Redesigning a Minibinder Against Ferredoxin, One Design at a Time

The target is a ferredoxin from an uncultured Thiodictyon species.

Target sequence: MIQKVEVDVPTCIGCGTCWVVCPDTFREVEVGEEYKAGTTGRLAAEKQLREVAEGCPSLSIALFDDTGVEVFPTEARREELRQRLQW

Starting binder sequence, the first running best: DEALLELLKRQIRRLFRYTRRKFQGMGFHDERAHRVFMEIMMMIFDLYMEIQSLILNGEVSEEEIRRMIREMRERVDRILDALEEAHRNN

Modelled complex:
Amino acid sequence: MIQKVEVDVPTCIGCGTCWVVCPDTFREVEVGEEYKAGTTGRLAAEKQLREVAEGCPSLSIALFDDTGVEVFPTEARREELRQRLQW
Amino acid sequence: DEALLELLKRQIRRLFRYTRRKFQGMGFHDERAHRVFMEIMMMIFDLYMEIQSLILNGEVSEEEIRRMIREMRERVDRILDALEEAHRNN
Repeated sequence: MIQKVEVDVPTCIGCGTCWVVCPDTFREVEVGEEYKAGTTGRLAAEKQLREVAEGCPSLSIALFDDTGVEVFPTEARREELRQRLQW
Repeated sequence: DEALLELLKRQIRRLFRYTRRKFQGMGFHDERAHRVFMEIMMMIFDLYMEIQSLILNGEVSEEEIRRMIREMRERVDRILDALEEAHRNN
């Protein structure tokens, strides 16, 4: 059960996918001269949170269960992204 | 390389903003429309990574970067126009 959502602001590319698709949980935040994702403090349904986190191109959305364990991104997804960034 | 990477970053950010504003203006909130939007944003990110690689390999010019991004925006327009038409027939 997802109990916490975090945005890794340094890696966020500011595409806006999450705050357009899931405004209950994500909001647009001005960071310097860029716009990046922030959180609202509210949690949308787990299915929606997983879909948005999966759809974040830079994997900047972390999901944590009720024991504090990071359940997304998985190491497989992180490795997939690292391989693409090398080429 | 640094100048081209900065150009790429600016152009991709503008494309992301253009795309999300166009989608938001359509007013669709259903799951299917959201999936199309997410696929478009991933497609733009894939282009971003492709051009970044070309810059780092010295294989692309500023003119080519601008052309590739313009072509992607045109593709985005076609996809979103098709989505809007499909919604009317729904």

Every structure and every verdict below is a structure prediction model's opinion of the interface; nothing here was measured in a laboratory.

The first design made two substitutions in the binder's second helix, Met42 to Trp and Gln52 to Tyr. Carrying them, the binder is predicted to be impaired in binding relative to the running best, which stayed as it was. Met42 had rested on the target's Pro57. Trp42 reached further, touching Gly55, Pro57 and Arg84 and hydrogen-bonding to the backbone of Gly55. Residue 52 had no steady contact before or after, while the binder's Phe37 lost its contact with the target's Val21. The added contacts at 42 do not explain the decline; perhaps a bulky aromatic ring suits this spot poorly.

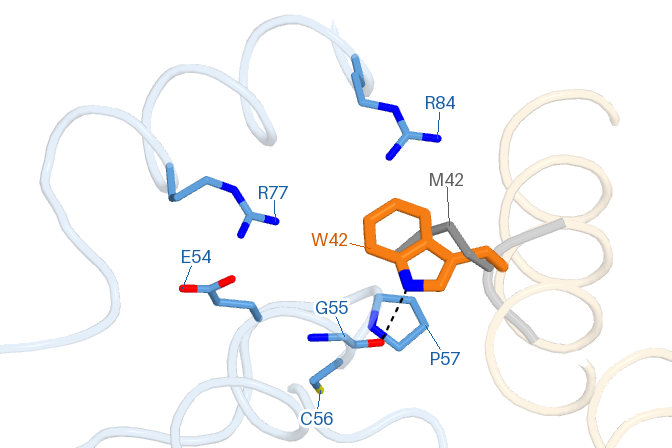
Met42 to Trp in close-up, with the old side chain in gray, the new one in orange, and target residues including Gly55, Pro57 and Arg84 in blue. Only one of the repeated predictions is pictured each time, with dashes for its possible hydrogen bonds; the text counts only contacts that most of the models share.

The next design paired Phe16 to Lys, in the first helix, with Met38 to Phe, in the second. The prediction: probably far looser than the running best, which was kept. Phe16 had sat against the target's Ile13 and Cys15, and Met38 against Thr17 and Val21. The model could not place the new complex with confidence, so no replacement contacts can be read. A plausible inference is that a charged lysine fits badly where an aromatic ring had met Ile13, but the two substitutions cannot be separated.

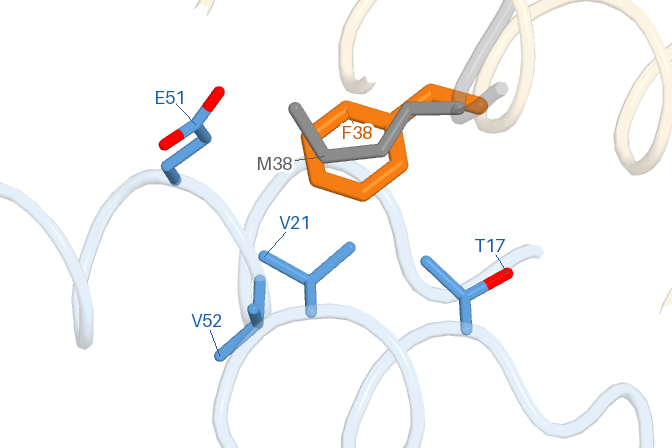
Met38 to Phe in close-up, with the target's Thr17, Val21, Glu51 and Val52.

Another design changed two residues of the first helix, Phe16 to Glu and Gln24 to Val. With both, the binder was predicted to hold the target far less firmly, and the running best stood. Glu16 still touched the target's Cys15 but lost Ile13, and Val24 kept the contact with Val20 that Gln24 had made. Nearby, the binder's Arg13 gained a hydrogen bond to the backbone of Ile13, and Arg20 gained contact with Cys15 but lost its salt bridge with Glu28. The likeliest reason is that a negative charge replaced a greasy ring at position 16.

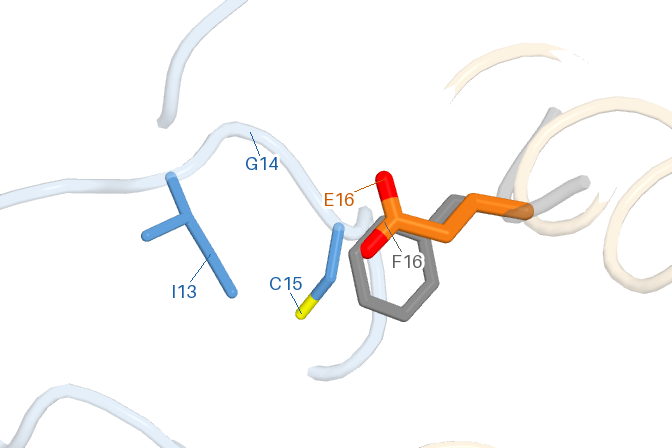
Phe16 to Glu in close-up, beside the target's Ile13, Gly14 and Cys15.

Position 16 changed again in a design that joined Phe16 to Leu with Ser53 to Asp, the latter near the end of the second helix. With these in place, the target is predicted to be engaged about as well as by the running best, which was retained. Leu16 kept both of Phe16's contacts, Ile13 and Cys15. Ser53 had only grazed the target's Trp87, and Asp53 made no steady contact. Elsewhere, the binder's Met41 gained Thr17 and Phe45 gained Ser58, while Phe37 lost Val21. Leucine is also hydrophobic, which may be why it could stand in for phenylalanine.

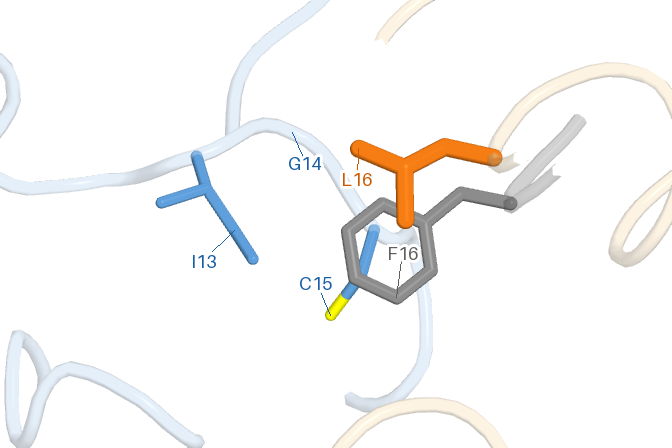
Phe16 to Leu in close-up, beside the target's Ile13, Gly14 and Cys15.

A further design combined Arg20 to Lys in the first helix with Phe45 to Gln in the second. Carrying them, the binder is predicted to be severely impaired relative to the running best, which did not change. Arg20 had been the busiest residue in the interface: it hydrogen-bonded to the backbone of the target's Gly14 and Cys15, lay against Trp19 and Val20, and formed a salt bridge with Glu28. Phe45 had covered Ile13, Pro57 and Leu81. The model gave no trustworthy placement for the new complex. Polar glutamine is a poor match for that hydrophobic patch, though the lysine may share the blame.

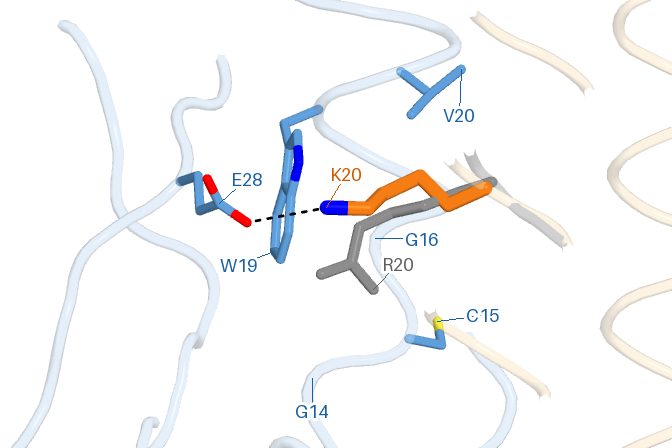
Arg20 to Lys in close-up, with target residues including Gly14, Cys15, Trp19, Val20 and Glu28.

Three phenylalanines arrived together in the next design: Lys9 to Phe in the first helix, and Met42 to Phe and Asp46 to Phe in the second. The prediction: probably looser than the running best, which was kept. Phe9 gained contact with the target's Glu34, where Lys9 had had no steady partner. Phe42 touched Gly55 as well as Pro57. Phe46 still lay against Arg84, but Asp46's salt bridge with that arginine was gone, and the binder's Met38 lost Val21. Losing the paired charges at 46 is a reasonable suspect, though not an isolated one.

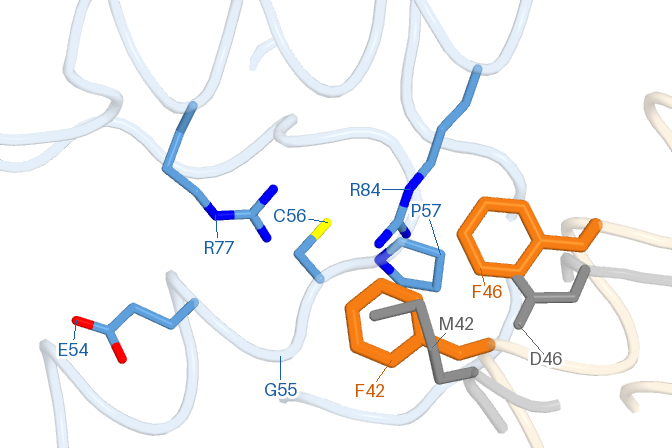
Met42 to Phe and Asp46 to Phe in close-up, with target residues including Gly55, Pro57 and Arg84.

The following design made three substitutions in the second helix: Phe37 to Met, Met41 to Asp and Phe45 to Met. With them, the binder was predicted to hold the target less firmly, so the running best remained. Phe37 had touched the target's Thr17, Val20 and Val21; Met37 merely grazed Thr17. Asp41 kept Cys15, added Pro57 and hydrogen-bonded to Thr17. Met45 kept Ile13 and Pro57 but exchanged Leu81 for Leu85. The binder's Met38 lost Thr17 and Val21, and Glu31 lost its salt bridge with Lys47, while Lys9, Ile12 and Arg13 all gained Trp87. The thinner hydrophobic contact around 37 and 38 may have outweighed those gains.

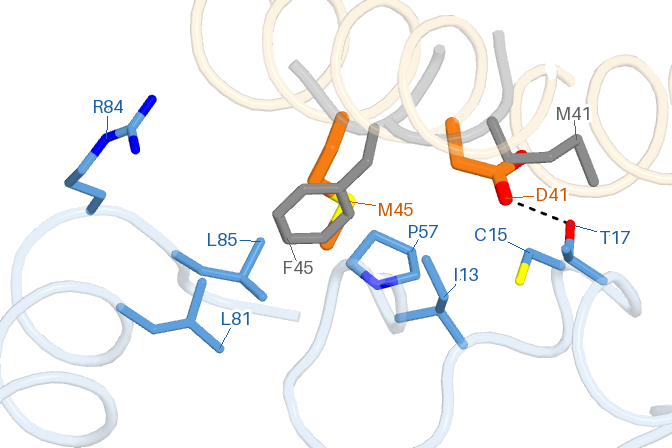
Phe45 to Met and Met41 to Asp in close-up, with target residues including Cys15, Thr17, Pro57 and Leu85.

Next came Phe16 to Asn in the first helix with Met42 to Tyr in the second. With both in place, the target is predicted to be engaged far worse than by the running best, which carried on unchanged. Phe16's contacts with Ile13 and Cys15 and Met42's with Pro57 were the ones at stake, and the model found no dependable arrangement to replace them. Asparagine is small and polar, so it probably cannot cover Ile13 as phenylalanine or leucine can; what the tyrosine contributed is unclear.

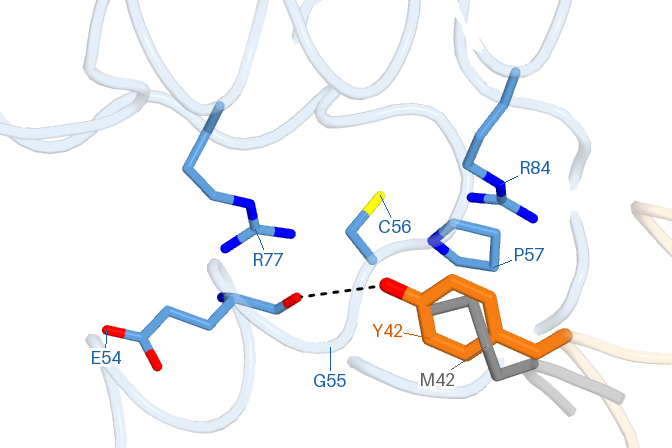
Met42 to Tyr in close-up, with target residues including Gly55, Pro57 and Arg84.

Three neighbors in the second helix changed in the next design: Phe37 to His, Met38 to Phe and Phe45 to Trp. Carrying them, the binder is predicted to be severely impaired relative to the running best, which was retained. The original side chains had covered the target's Thr17, Val20 and Val21 from positions 37 and 38, and Ile13, Pro57 and Leu81 from position 45. The new complex had no reliable placement, so the contacts cannot say which change mattered most. Histidine is more polar than phenylalanine, which may suit the valines less well.

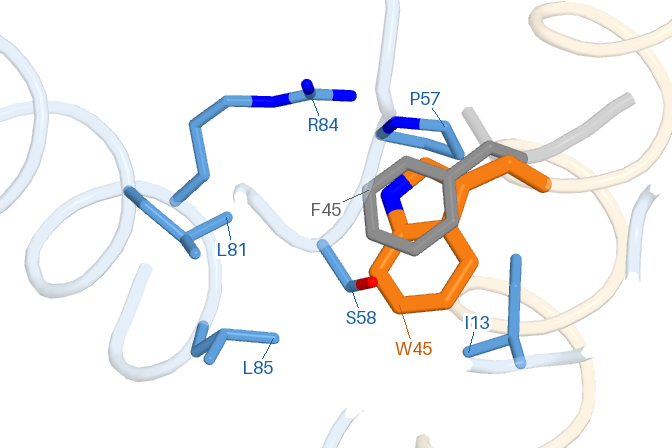
Phe45 to Trp in close-up, with target residues including Ile13, Pro57, Ser58 and Leu81.

Another triple brought Arg20 to Gln and Phe23 to Glu in the first helix, and Phe45 to Val in the second. The prediction: probably far looser than the running best, which stayed in place. Gln20 lacks the positive charge that had paired with the target's Glu28, and Glu23 put a negative charge where Phe23 had touched Val20. Phe45's contacts with Ile13, Pro57 and Leu81 were also put at risk by the smaller valine. The model could not settle the complex, and the lost charge at 20 is only one of several possible causes.

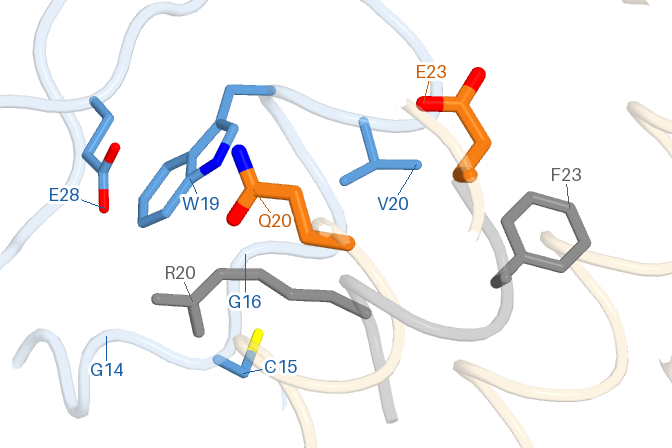
Arg20 to Gln and Phe23 to Glu in close-up, with target residues including Trp19, Val20 and Glu28.

The next design held two substitutions in the second helix, Phe37 to Leu and Met42 to Arg. With them, the binder was predicted to hold the target more firmly, and it became the new running best, carrying both forward. Leu37 kept the target's Thr17 and Val20 but gave up Val21. Arg42 only grazed Gly55 and Pro57, less than Met42 had done with Pro57. Around them, the binder's Met38 gained Val52 and Phe45 gained Ser58. Leucine is still hydrophobic, which may explain why 37 tolerated it, but the contacts do not fully account for the improvement or show which substitution drove it.

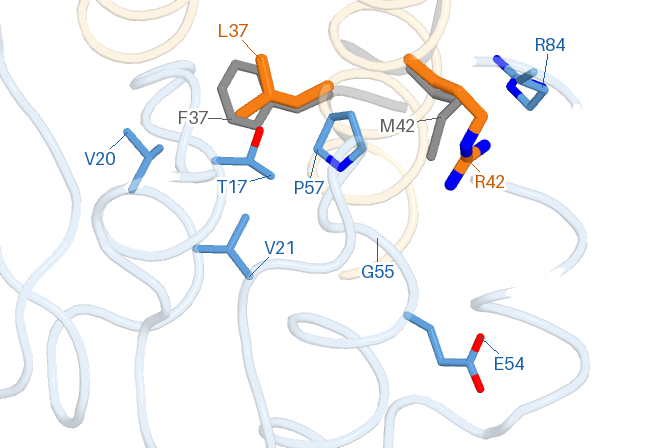
Phe37 to Leu and Met42 to Arg in close-up, with target residues including Thr17, Val20, Gly55 and Pro57.

From that new base, a design made Arg13 to Ser in the first helix, Met38 to Ala in the second and Glu74 to Arg in the third. With these in place, the target is predicted to be engaged about as well as by the running best, which was kept. Arg13 had touched the target's Glu34 and formed a salt bridge with it; Ser13 had no steady contact, though the binder's Lys9 moved onto Glu34. Met38 had covered Thr17, Val21, Val52 and Gly55, while Ala38 only brushed Thr17 and Gly55. Residue 74 touched nothing steadily. Lys9, also positively charged, may have partly stood in for Arg13.

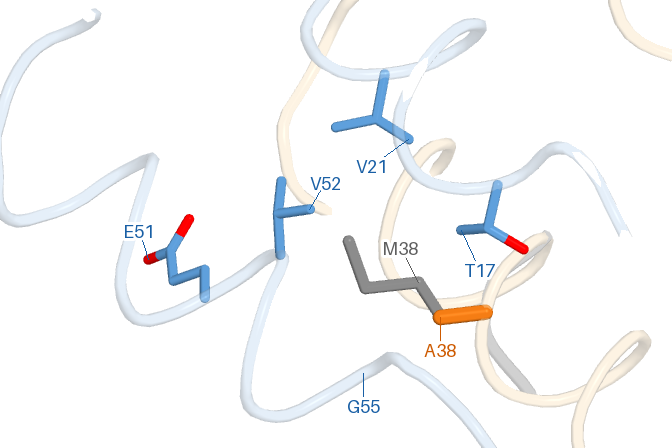
Met38 to Ala in close-up, with the target's Thr17, Val21, Glu51, Val52 and Gly55.

The following design carried Arg13 to Asn in the first helix, with Leu37 to Phe and Met41 to Thr in the second. Carrying them, the binder is predicted to be impaired relative to the running best, which did not change. Asn13 only skimmed the target's Ile13 and Glu34, without the former salt bridge. Phe37, the starting residue restored, touched Gly16 as well as Thr17 and Val20. Thr41 kept Cys15 and hydrogen-bonded to Thr17, while the binder's Met38 lost Val52. The loss of charge at 13 may have contributed, but the richer contacts at 37 and 41 leave the result only partly explained.

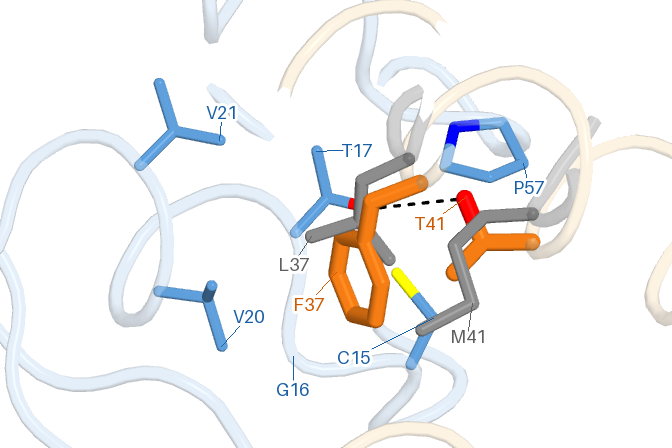
Leu37 to Phe and Met41 to Thr in close-up, with target residues including Cys15, Gly16, Thr17 and Val20.

Arg20 to Lys returned in the next design, this time with Phe45 to Thr. The prediction: probably looser than the running best, which was retained. Here the contacts could be read. Lys20 kept the target's Trp19 and Val20 and the salt bridge with Glu28, but lost Arg20's hydrogen bonds to the backbone of Gly14 and Cys15. Thr45 kept Ile13 and Pro57 and lost Ser58 and Leu81. The inference is that lysine's positive charge alone does not replace everything arginine does here, with the smaller residue at 45 a possible second cost.

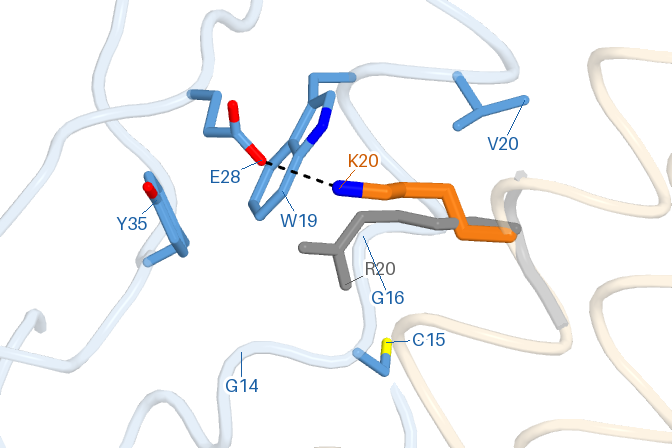
Arg20 to Lys in close-up, with target residues including Gly14, Cys15, Trp19, Val20 and Glu28.

The next design changed three residues of the second helix: Glu31 to Arg, Tyr48 to Phe and Ser53 to Asn. With them, the binder was predicted to hold the target about as firmly as before, so the running best stayed. Glu31 had sat near the target's Glu51, like charge facing like. Arg31 formed a salt bridge with Glu51 but came close to the positive Lys47. Tyr48 had just touched Ile13, and Phe48 had no steady contact; Asn53 barely met Leu85. One attraction gained and one repulsion added may roughly cancel at 31.

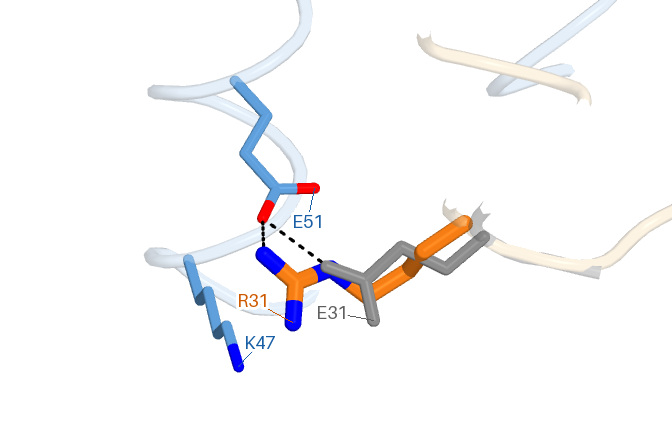
Glu31 to Arg in close-up, between the target's Lys47 and Glu51.

Another design joined Arg20 to His in the first helix with Leu37 to Ala and Arg42 to Leu in the second. With all three in place, the target is predicted to be engaged far worse than by the running best, which was kept. They put at risk Arg20's backbone hydrogen bonds and its salt bridge with the target's Glu28, Leu37's cover of Thr17 and Val20, and Arg42's light touch on Gly55 and Pro57. No confident complex emerged. Histidine's weaker positive charge and alanine's small size are both plausible reasons.

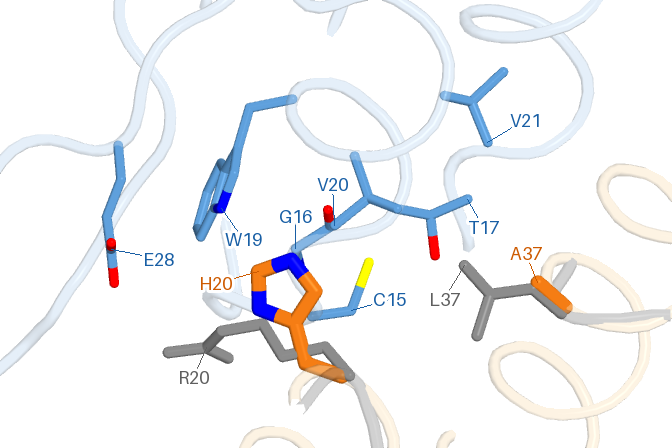
Arg20 to His and Leu37 to Ala in close-up, with target residues including Cys15, Thr17, Trp19, Val20 and Glu28.

Next, Phe16 to Tyr in the first helix was combined with Glu31 to Gln and Phe45 to Tyr in the second. Carrying them, the binder is predicted to be impaired relative to the running best, which stood. Tyr16 kept the target's Ile13 and Cys15. Gln31 hydrogen-bonded to Glu51, removing the clash of like charges. Tyr45 kept Ile13, Pro57 and Ser58 but exchanged Leu81 for Leu85, and the binder's Leu37 lost Thr17. Most contacts survived, so they explain little; the polar hydroxyls added at two hydrophobic positions may have carried a cost.

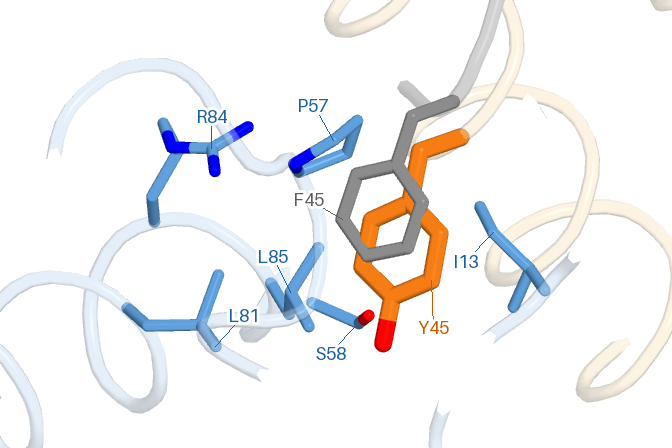
Phe45 to Tyr in close-up, with target residues including Ile13, Pro57, Ser58, Leu81 and Leu85.

A further design made three substitutions in the second helix: Glu31 to Gln, His34 to Leu and Asp46 to Lys. The prediction: probably far looser than the running best, which was retained. Gln31 scarcely touched the target's Glu51 this time, and Leu34 kept His34's contact with Val21. Lys46 had no steady contact, whereas Asp46 had formed a salt bridge with Arg84. The binder's Leu37 also lost Thr17, and Met38 lost Val52. Putting a positive charge near Arg84 in place of a negative one is the most likely cause, though not a proven one.

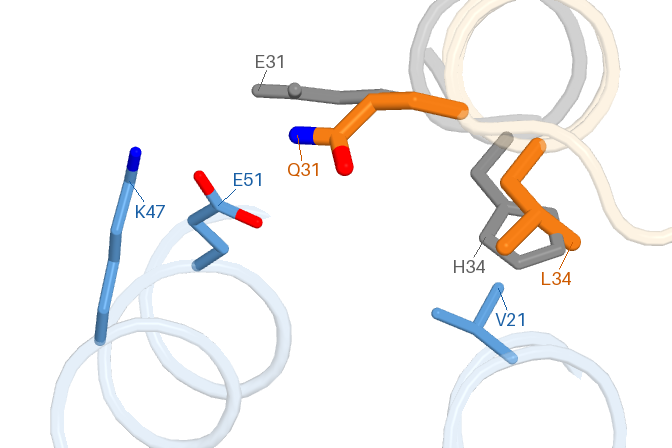
Glu31 to Gln and His34 to Leu in close-up, with the target's Val21, Lys47 and Glu51.

The next design made Asp1 to Ser in the loop at the start of the chain, with Gln24 to Arg and Met26 to Leu in the first helix. With them, the binder was predicted to hold the target more firmly, and it became the running best, carrying all three forward. Residues 1 and 26 had no steady contact before or after. Gln24 had lain on the target's Val20, while Arg24 only grazed Trp19 and Val20. The binder's Arg20 gained Gly16, and Arg13 kept its contact with Glu34 but lost the salt bridge. These small shifts do not explain the gain, and no single substitution can be credited.

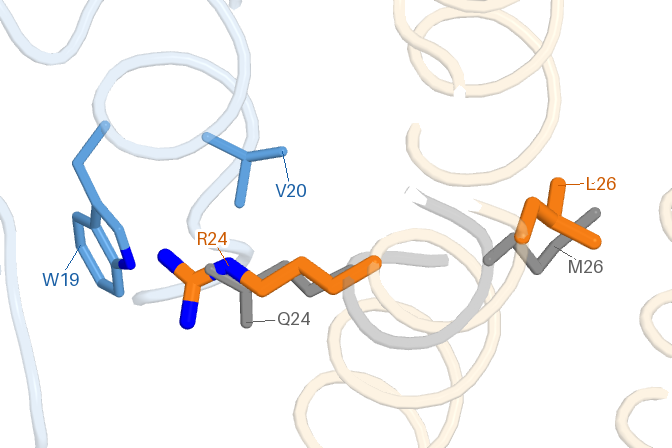
Gln24 to Arg and Met26 to Leu in close-up, with the target's Trp19 and Val20.

That last design is the overall best, predicted to bind far better than the starting binder. It differs from the start by five substitutions: Asp1 to Ser, Gln24 to Arg, Met26 to Leu, Phe37 to Leu and Met42 to Arg.

Final binder sequence: SEALLELLKRQIRRLFRYTRRKFRGLGFHDERAHRVLMEIMRMIFDLYMEIQSLILNGEVSEEEIRRMIREMRERVDRILDALEEAHRNN

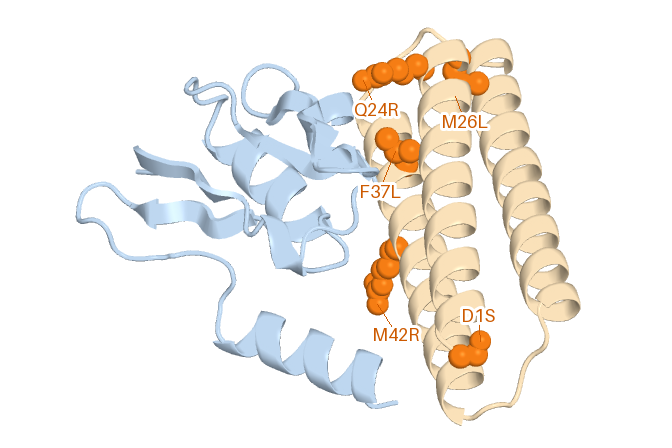
The whole final complex, with the target in pale blue, the binder in pale orange, and the side chains that differ from the start as orange spheres.

What do the predictions favor against this target? First, an arginine at position 20, which meets Gly14, Cys15, Gly16, Trp19, Val20 and Glu28. Every design that replaced it, with lysine, glutamine or histidine, was predicted to be worse, though always alongside other changes.

Second, hydrophobic side chains at 16 and 45, facing Ile13 and its surroundings. At 16, leucine matched phenylalanine, while lysine, glutamate and asparagine all came with large predicted losses. At 45, no replacement for phenylalanine appeared in a successful design, but none was tested alone. Position 37, over Thr17 and Val20, favors a mid-sized hydrophobic residue: leucine is in the best design, while histidine, methionine and alanine appeared only in weaker ones.

Third, a negative charge at 46 to pair with the target's Arg84; phenylalanine and lysine there both accompanied predicted losses. At 42, arginine is in the best design, and tryptophan, phenylalanine and tyrosine appeared only in weaker ones, so large aromatics look unwise there.

Some positions seem more forgiving. Methionine at 38 makes many contacts, yet a design with alanine there held even; phenylalanine there appeared only in designs with large predicted losses. Arginine at 13 and glutamate at 31 could also be replaced without a predicted loss in at least one design.

The main things to avoid are polar or charged residues against Ile13, loss of arginine at 20, and positive charge at 46 beside Arg84. Contact counting alone is a poor guide: some substitutions that added contacts came with predicted losses, and both improvements came with only modest changes at the interface. Because most substitutions were tested in company, these lessons are best treated as leads to check one at a time.